Q: The target is a bacterial DUF2914 domain-containing protein: MIILTGEQMFTIIGSMAIEIDEPIKVGAVFSRGEVRPVWFSWKGRQVKIKETAFTWKSREGRAVILHFSVTDGQGLYEVCYNKESLGWRITKSEEQ

The starting binder is a nanobody, numbered sequentially: EVQLAESGGGLVEPGGSLRLSCAASGRTISDYSMGWGRQAPGKQRELVATILSSGQIYYVDSVKGRFTISRDNAKNTVYLQMNSLKPEDTAVYYCNANRTTDDGEQENSWGQGTQVTVSS

In silico complex, binder last:
Amino acid sequence: MIILTGEQMFTIIGSMAIEIDEPIKVGAVFSRGEVRPVWFSWKGRQVKIKETAFTWKSREGRAVILHFSVTDGQGLYEVCYNKESLGWRITKSEEQ
Amino acid sequence: EVQLAESGGGLVEPGGSLRLSCAASGRTISDYSMGWGRQAPGKQRELVATILSSGQIYYVDSVKGRFTISRDNAKNTVYLQMNSLKPEDTAVYYCNANRTTDDGEQENSWGQGTQVTVSS
């Protein structure tokens, strides 16, 4: 995808989001019935979360899915937690 | 906790423009990641644009080059300038504020939403 707003083309291309769906290992804090991811392991490295930019819920059948858009200061990632299976997955990545 | 009120939605023709505003109260927005989500009928809410507390800005691919997020900390307000609107941009647009408190808890706040309809 090319963005024509005055940025260099290869820099814009390098920041494009990638749609994915892979299980991951996540370190999370559970408090007061809420969950907050603080790091995850993906592609052989640990990504430390500096900031949660966006959160929302969805459903897959009866399963509640918690979604988190998070950053390590370098990239933006979407990870999700299935409250039924207790598993975590990564669904988007935009690395710099 | 911060309270958010969106305005600026409406009906517009394809190719037109709208500017959404999100007025915040209760706290200053300087410590927050501010953003816009949208939800079309029958679809899940999706991220549109975010401006992180660090100043880093992100757009979903479908709006890059057409939408611009900005913040005015003096007015405690976030904006979404939407140009070259398409029918697929039709949705309720919600303002969002996120921060991690000093205790390590996540504060996440949403506005009530403003309807944007792009239709000929």

All structures and outcomes here are computed, not measured in experiments.

I'm worried T100Y might wreck predicted binding. Should I be? The binder's T100, in CDR3, only grazes target R36.

A: No, predicted binding hardly moves. Tyrosine packs against target R36 and T52, but binder G104 loses its backbone hydrogen bond to R36, so gains and losses may cancel. The starting design remains the reference, the best so far.

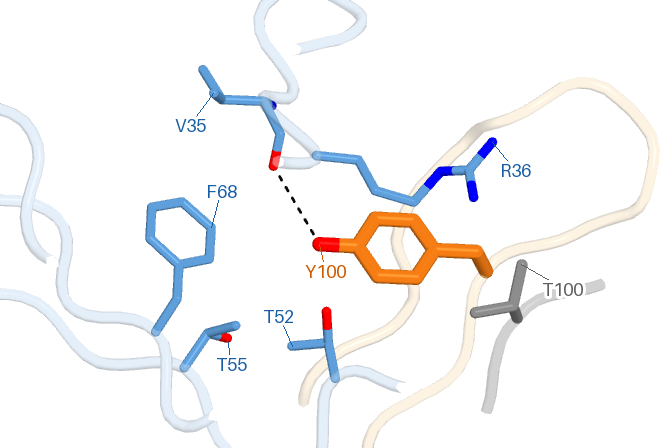
T100Y near target R36 and T52, with the old side chain gray, the new one orange and target residues blue. Each close-up shows one of several predicted models, with close polar atoms joined by dashes; only those that persist from model to model count as bonds in the text.

Q: Would T50K strengthen the modelled grip? This CDR2 threonine lightly brushes target A53.

A: No, it weakens the predicted grip and is dropped. No reliable pose emerges, though a long, charged lysine may fit poorly here.

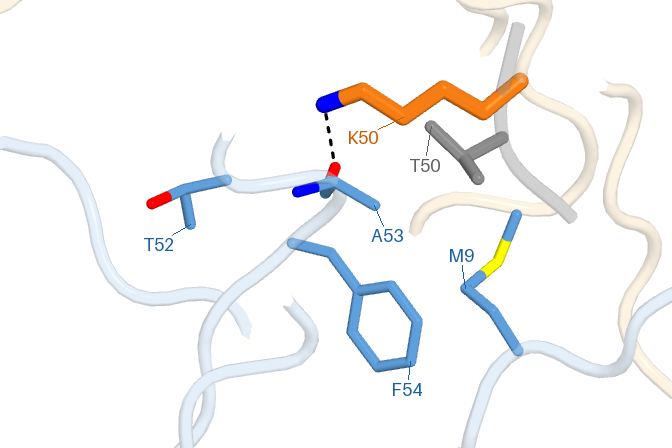
T50K near target T52, A53 and F54.

Q: State whether S33I, L52S, S53R and E105D together are favourable. Binder S33 (CDR1) and S53 (CDR2) hydrogen-bond to target E51, L52 packs on target E51 and A53, and E105 hydrogen-bonds to target S31.

A: Unfavourable for predicted binding, so the reference stands. The pose is uncertain, and no single change can be blamed.

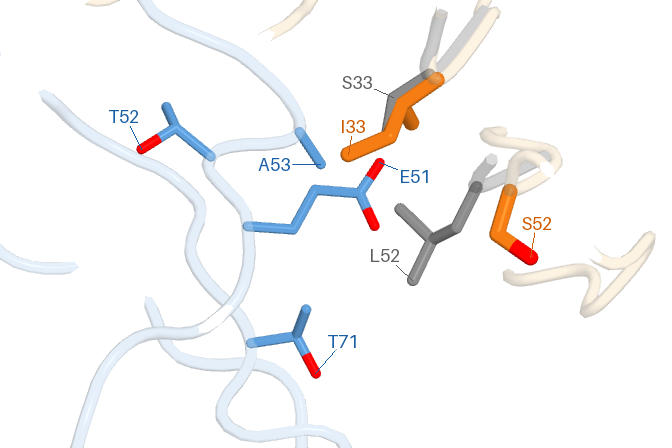
S33I and L52S, laid onto the earlier pose, near target E51 and A53.

Q: Should I worry about L52I with Q56Y in CDR2? L52 rests on target E51 and A53, while Q56 skims target G73.

A: No, predicted binding seems unchanged, although without a trustworthy pose that says little about either side chain. Neither is kept.

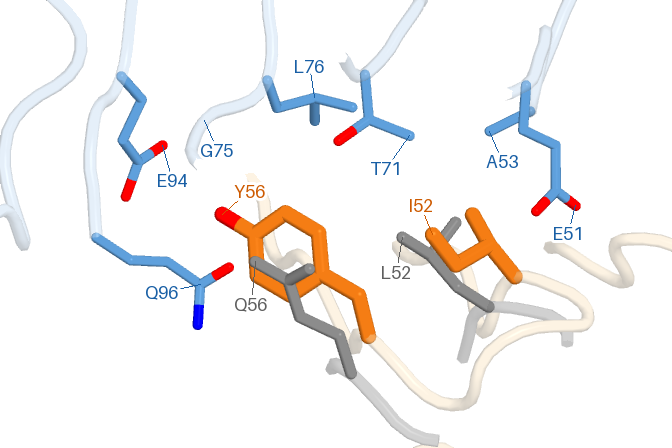
L52I and Q56Y near target E51, A53, T71 and L76.

Q: Would G104Y with Q106L tighten the modelled grip? In CDR3, G104's backbone hydrogen-bonds to target R36, and Q106 packs on target R36 and T52.

A: Yes, predicted binding strengthens, and this becomes the reference. Y104 keeps the backbone bond, while L106 keeps the packing and adds target F68. Leucine plausibly suits that aromatic ring and arginine's hydrocarbon stem, but this candidate doesn't separate the changes.

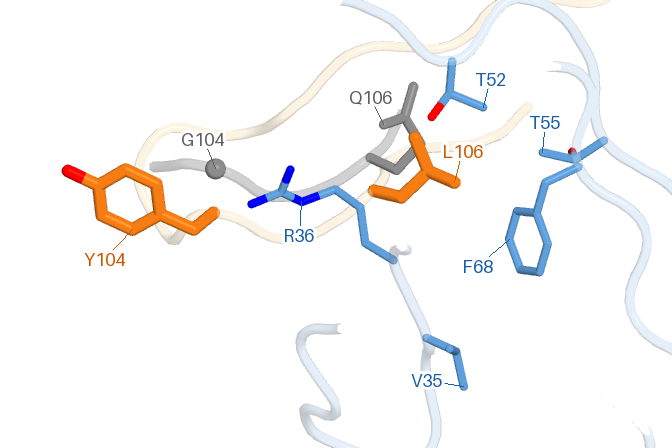
Q106L and G104Y near target R36, T52 and F68.

Q: Is N108S favourable or unfavourable? This CDR3 asparagine hydrogen-bonds to target T55.

A: Favourable in the prediction, and it is carried forward. Serine keeps the bond and also packs against T55, perhaps because a shorter side chain sits closer. Binder Y58 also trades target T71 and Q96 for E94, so the cause may not be purely local.

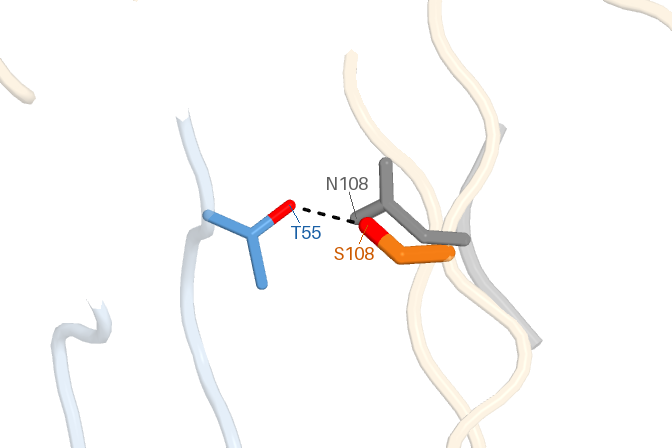
N108S beside target T55.

Q: Might Y58Q with S108Q wreck predicted binding? Y58, in CDR2, packs on target L76 and E94 and hydrogen-bonds to E94; S108 bonds to target T55.

A: Yes, it is predicted to worsen sharply, and both are dropped. Q108 still bonds to T55, and Q58 touches L76 and bonds to target T71. However, framework K64 loses its salt bridge to target E94, and framework W110 leaves target F54. Losing the broad ring may matter, though either change could be responsible.

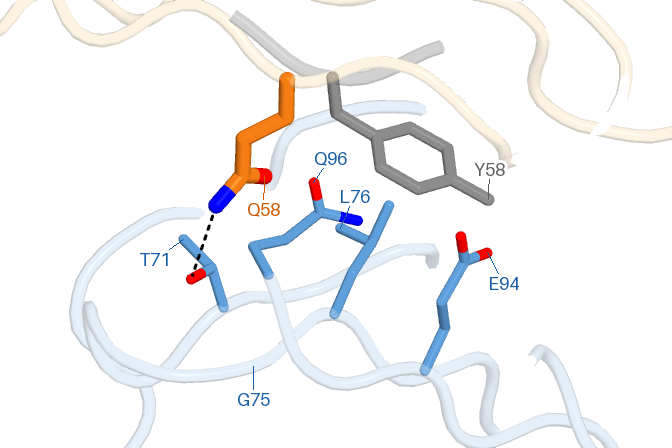
Y58Q near target T71, L76 and E94.

Q: Would N96I with L106D strengthen the modelled grip? In CDR3, N96 packs on target F54 and bonds to target T55's backbone; L106 lies against target R36, T52 and F68.

A: No, the predicted grip is far weaker, so the reference stays. The pose shifts, I96 keeps the packing without the bond, and D106 merely grazes T55. A charge probably suits leucine's site poorly, and isoleucine's side chain cannot hydrogen-bond.

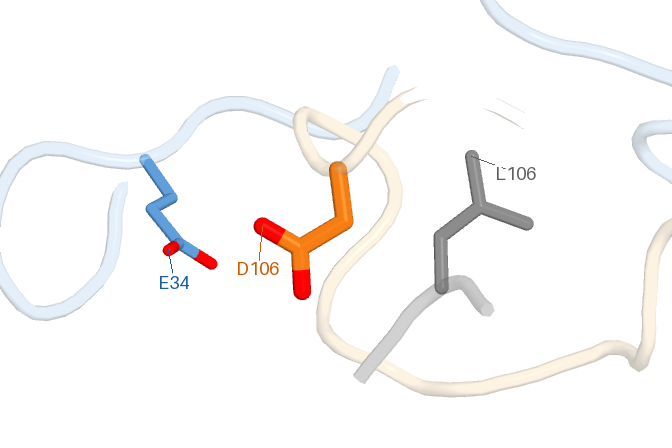
L106D near target E34, with the old binder laid onto the new pose.

Q: State whether Y104G with E105T is favourable. Y104's backbone bonds to target R36; E105 hydrogen-bonds to and packs on target S31.

A: Favourable for predicted binding, giving a new reference. Glycine keeps the backbone bond, suggesting the ring was dispensable. T105 holds S31 and adds packing on target E34, where a neutral residue may be more welcome than another acid. Binder Y58 also returns to target T71 and Q96.

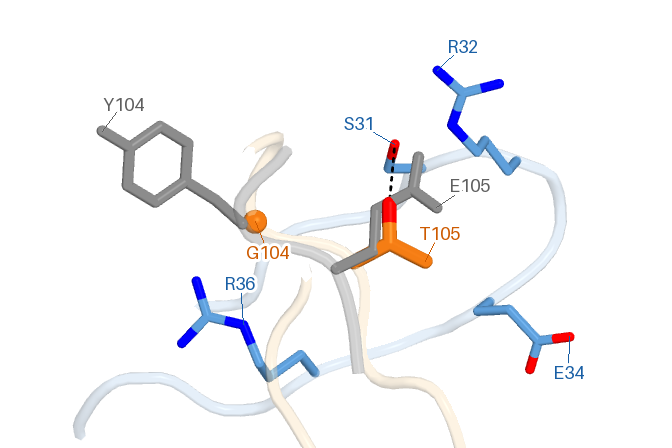
E105T and Y104G near target S31, E34 and R36.

Q: I'm worried about Y58S with L106Q. Should I be? Y58 bonds to target T71 and packs on T71 and Q96, while L106 contacts target R36, T52 and F68.

A: Yes, predicted binding drops steeply, and the pair is discarded. There is no dependable pose to inspect, but giving up both packing side chains is a plausible cause.

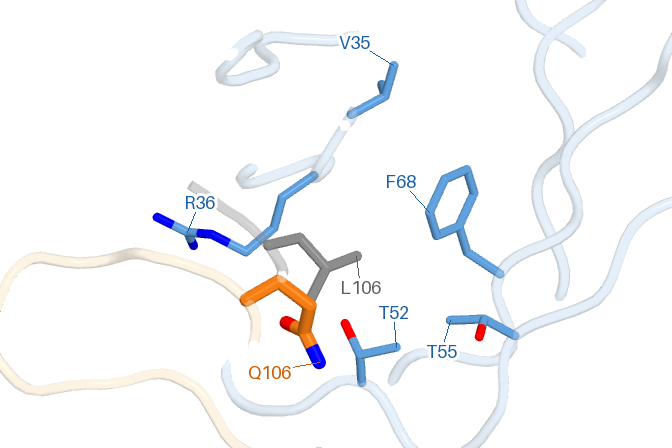
L106Q near target R36, T52 and F68.

Q: Would S33A, S54I, Y59Q and L106D improve the modelled grip? S33 and the backbone of CDR2's S54 bond to target E51, Y59 brushes target E94, and L106 packs as before.

A: No, the predicted grip weakens greatly, and none is kept. A33 packs on E51, I54 makes no lasting contact, and Q59 still brushes E94. D106 forms a salt bridge with target R36 but loses T52 and F68. That bridge may not repay the lost packing, though the other changes share suspicion.

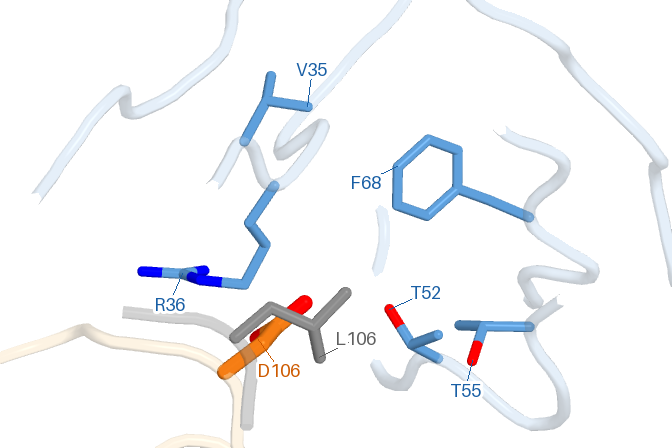
L106D near target R36, T52 and F68.

Q: Are S53T and Q56K favourable together? S53 bonds to target E51 through backbone and side chain; Q56 skims target G73.

A: They look neutral in the prediction and aren't kept. T53 adds packing on E51, and K56 bonds to G73's backbone. Binder S54 loses its E51 bond and Y58 loses some packing, possibly offsetting those gains.

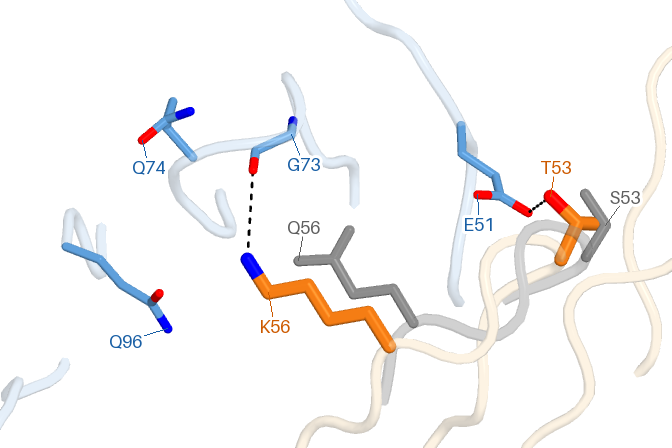
S53T and Q56K near target E51 and G73.

Q: Should I fear S33A, S53T, T105F and S108D together? S33 and S53 bond to target E51, T105 bonds to target S31 and touches E34, and S108 bonds to target T55.

A: Yes, predicted binding is much worse, so the reference holds. A33 packs on target A53, while T53 and D108 keep their bonds. F105 packs on target S31, R32 and E34 but loses the hydrogen bond. A bulky ring may suit that polar patch badly, although no change is isolated.

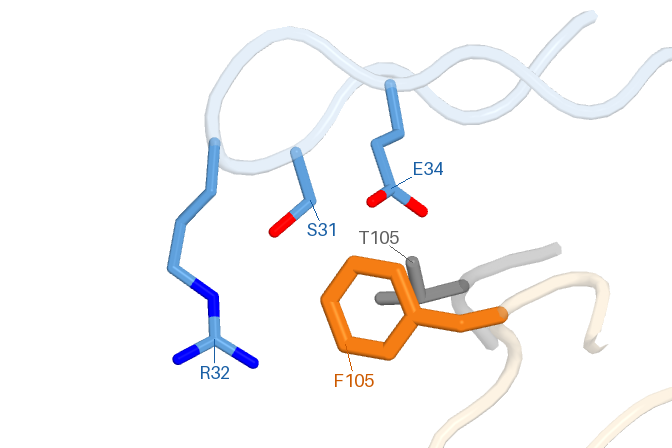
T105F near target S31, R32 and E34.

Q: Would T101D strengthen the modelled grip? This CDR3 threonine has no stable target contact.

A: No, predicted binding stays roughly where it was, and the reference is unchanged. D101 forms a salt bridge with target R32, which may add little because binder D103 already pairs with that arginine.

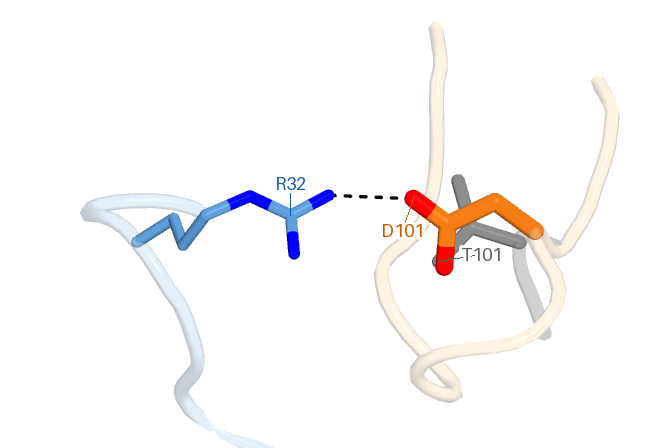
T101D beside target R32.

Q: State whether D103F with T105D is favourable. D103 has that bridge to target R32; T105 bonds to target S31 and packs on S31 and E34.

A: Strongly unfavourable in the prediction, so both are dropped. F103 finds no steady partner, and D105 keeps the bond but loses the packing. The likely costs are the missing bridge and an acid near target E34.

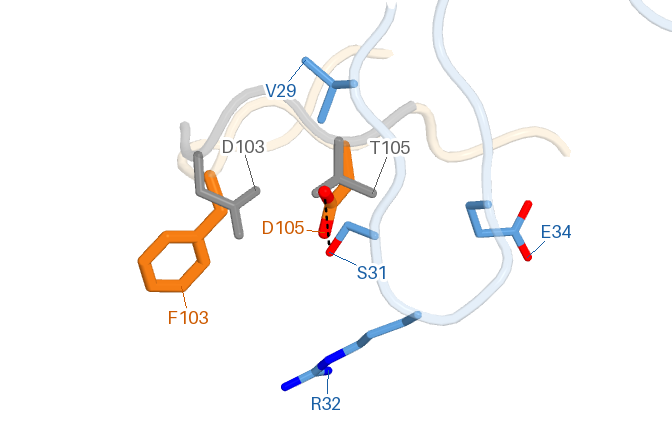
T105D and D103F near target S31, R32 and E34.

Q: Might S33A, S53T, T101D and E107L wreck predicted binding? S33 and S53 bond to target E51; T101 and E107, in CDR3, make no lasting contact.

A: No, they should enhance it, and this candidate becomes the reference. A33 and T53 pack on E51, T53 keeps its bonds, and D101 bridges to target R32. L107 has no steady contact. Since T101D alone looks neutral and the others appear only in combinations, the contacts don't reveal which change matters.

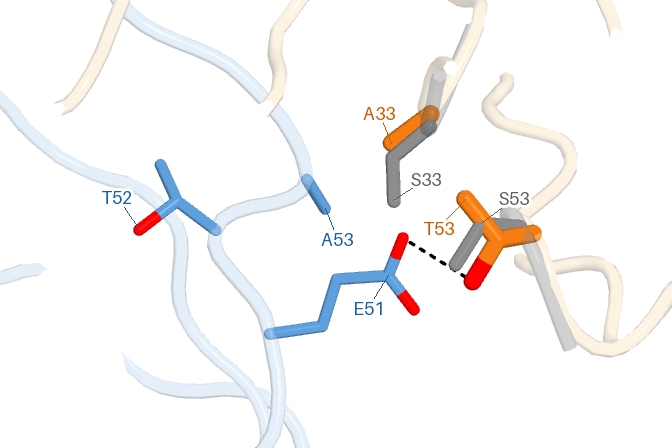
S33A and S53T near target E51, T52 and A53.

Q: Would Y58N with T100S strengthen the modelled grip? Y58 bonds to target T71 and packs on T71, L76 and Q96; T100 packs on target R36.

A: No, the predicted grip weakens, and neither is kept. S100 hydrogen-bonds to R36, but N58 retains only L76. Asparagine probably cannot span the surface that tyrosine covers, though T100S may contribute.

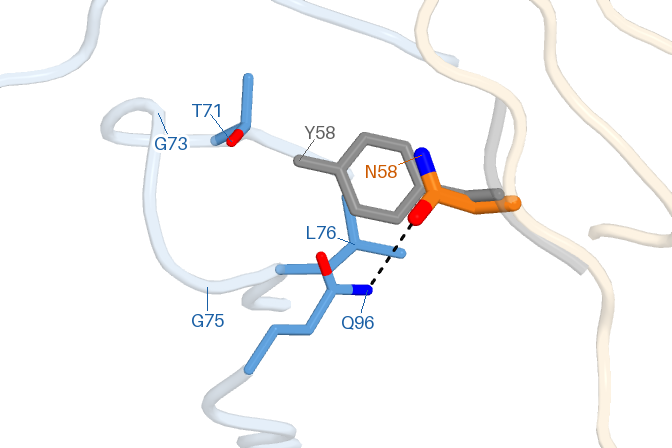
Y58N near target T71, L76 and Q96.

Q: Which design comes out best, and what does this target want?

A: The reference carrying S33A, S53T, T101D, E105T, Q106L, E107L and N108S, which is predicted to bind far better than the start: EVQLAESGGGLVEPGGSLRLSCAASGRTISDYAMGWGRQAPGKQRELVATILTSGQIYYVDSVKGRFTISRDNAKNTVYLQMNSLKPEDTAVYYCNANRTDDDGTLLSSWGQGTQVTVSS

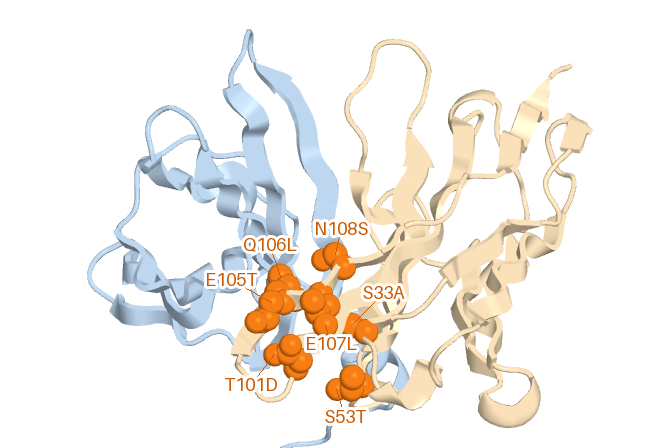
The final complex, with the target pale blue, the binder pale orange and side chains that differ from the start as orange spheres.

The predictions favor a binder that follows the target's E51–W56 strand. Binder T50, T53, N96, N98 and a small S108 supply hydrogen bonds, A33 and L52 pack near target E51, and framework L47 and W110 cover target F54.

They also favor leucine at binder 106 against target R36, T52 and F68, and tyrosine at 58 across target T71, L76 and Q96. Neutral threonine suits 105, glycine suffices at 104, and salt bridges link binder D103 to target R32 and binder K64 to target E94.

They disfavor lysine at binder 50 and, with less certainty because these changes come in groups, polar replacements at 106, smaller residues at 58, aspartate or phenylalanine at 105, glutamine or aspartate at 108, and removing the acid at 103.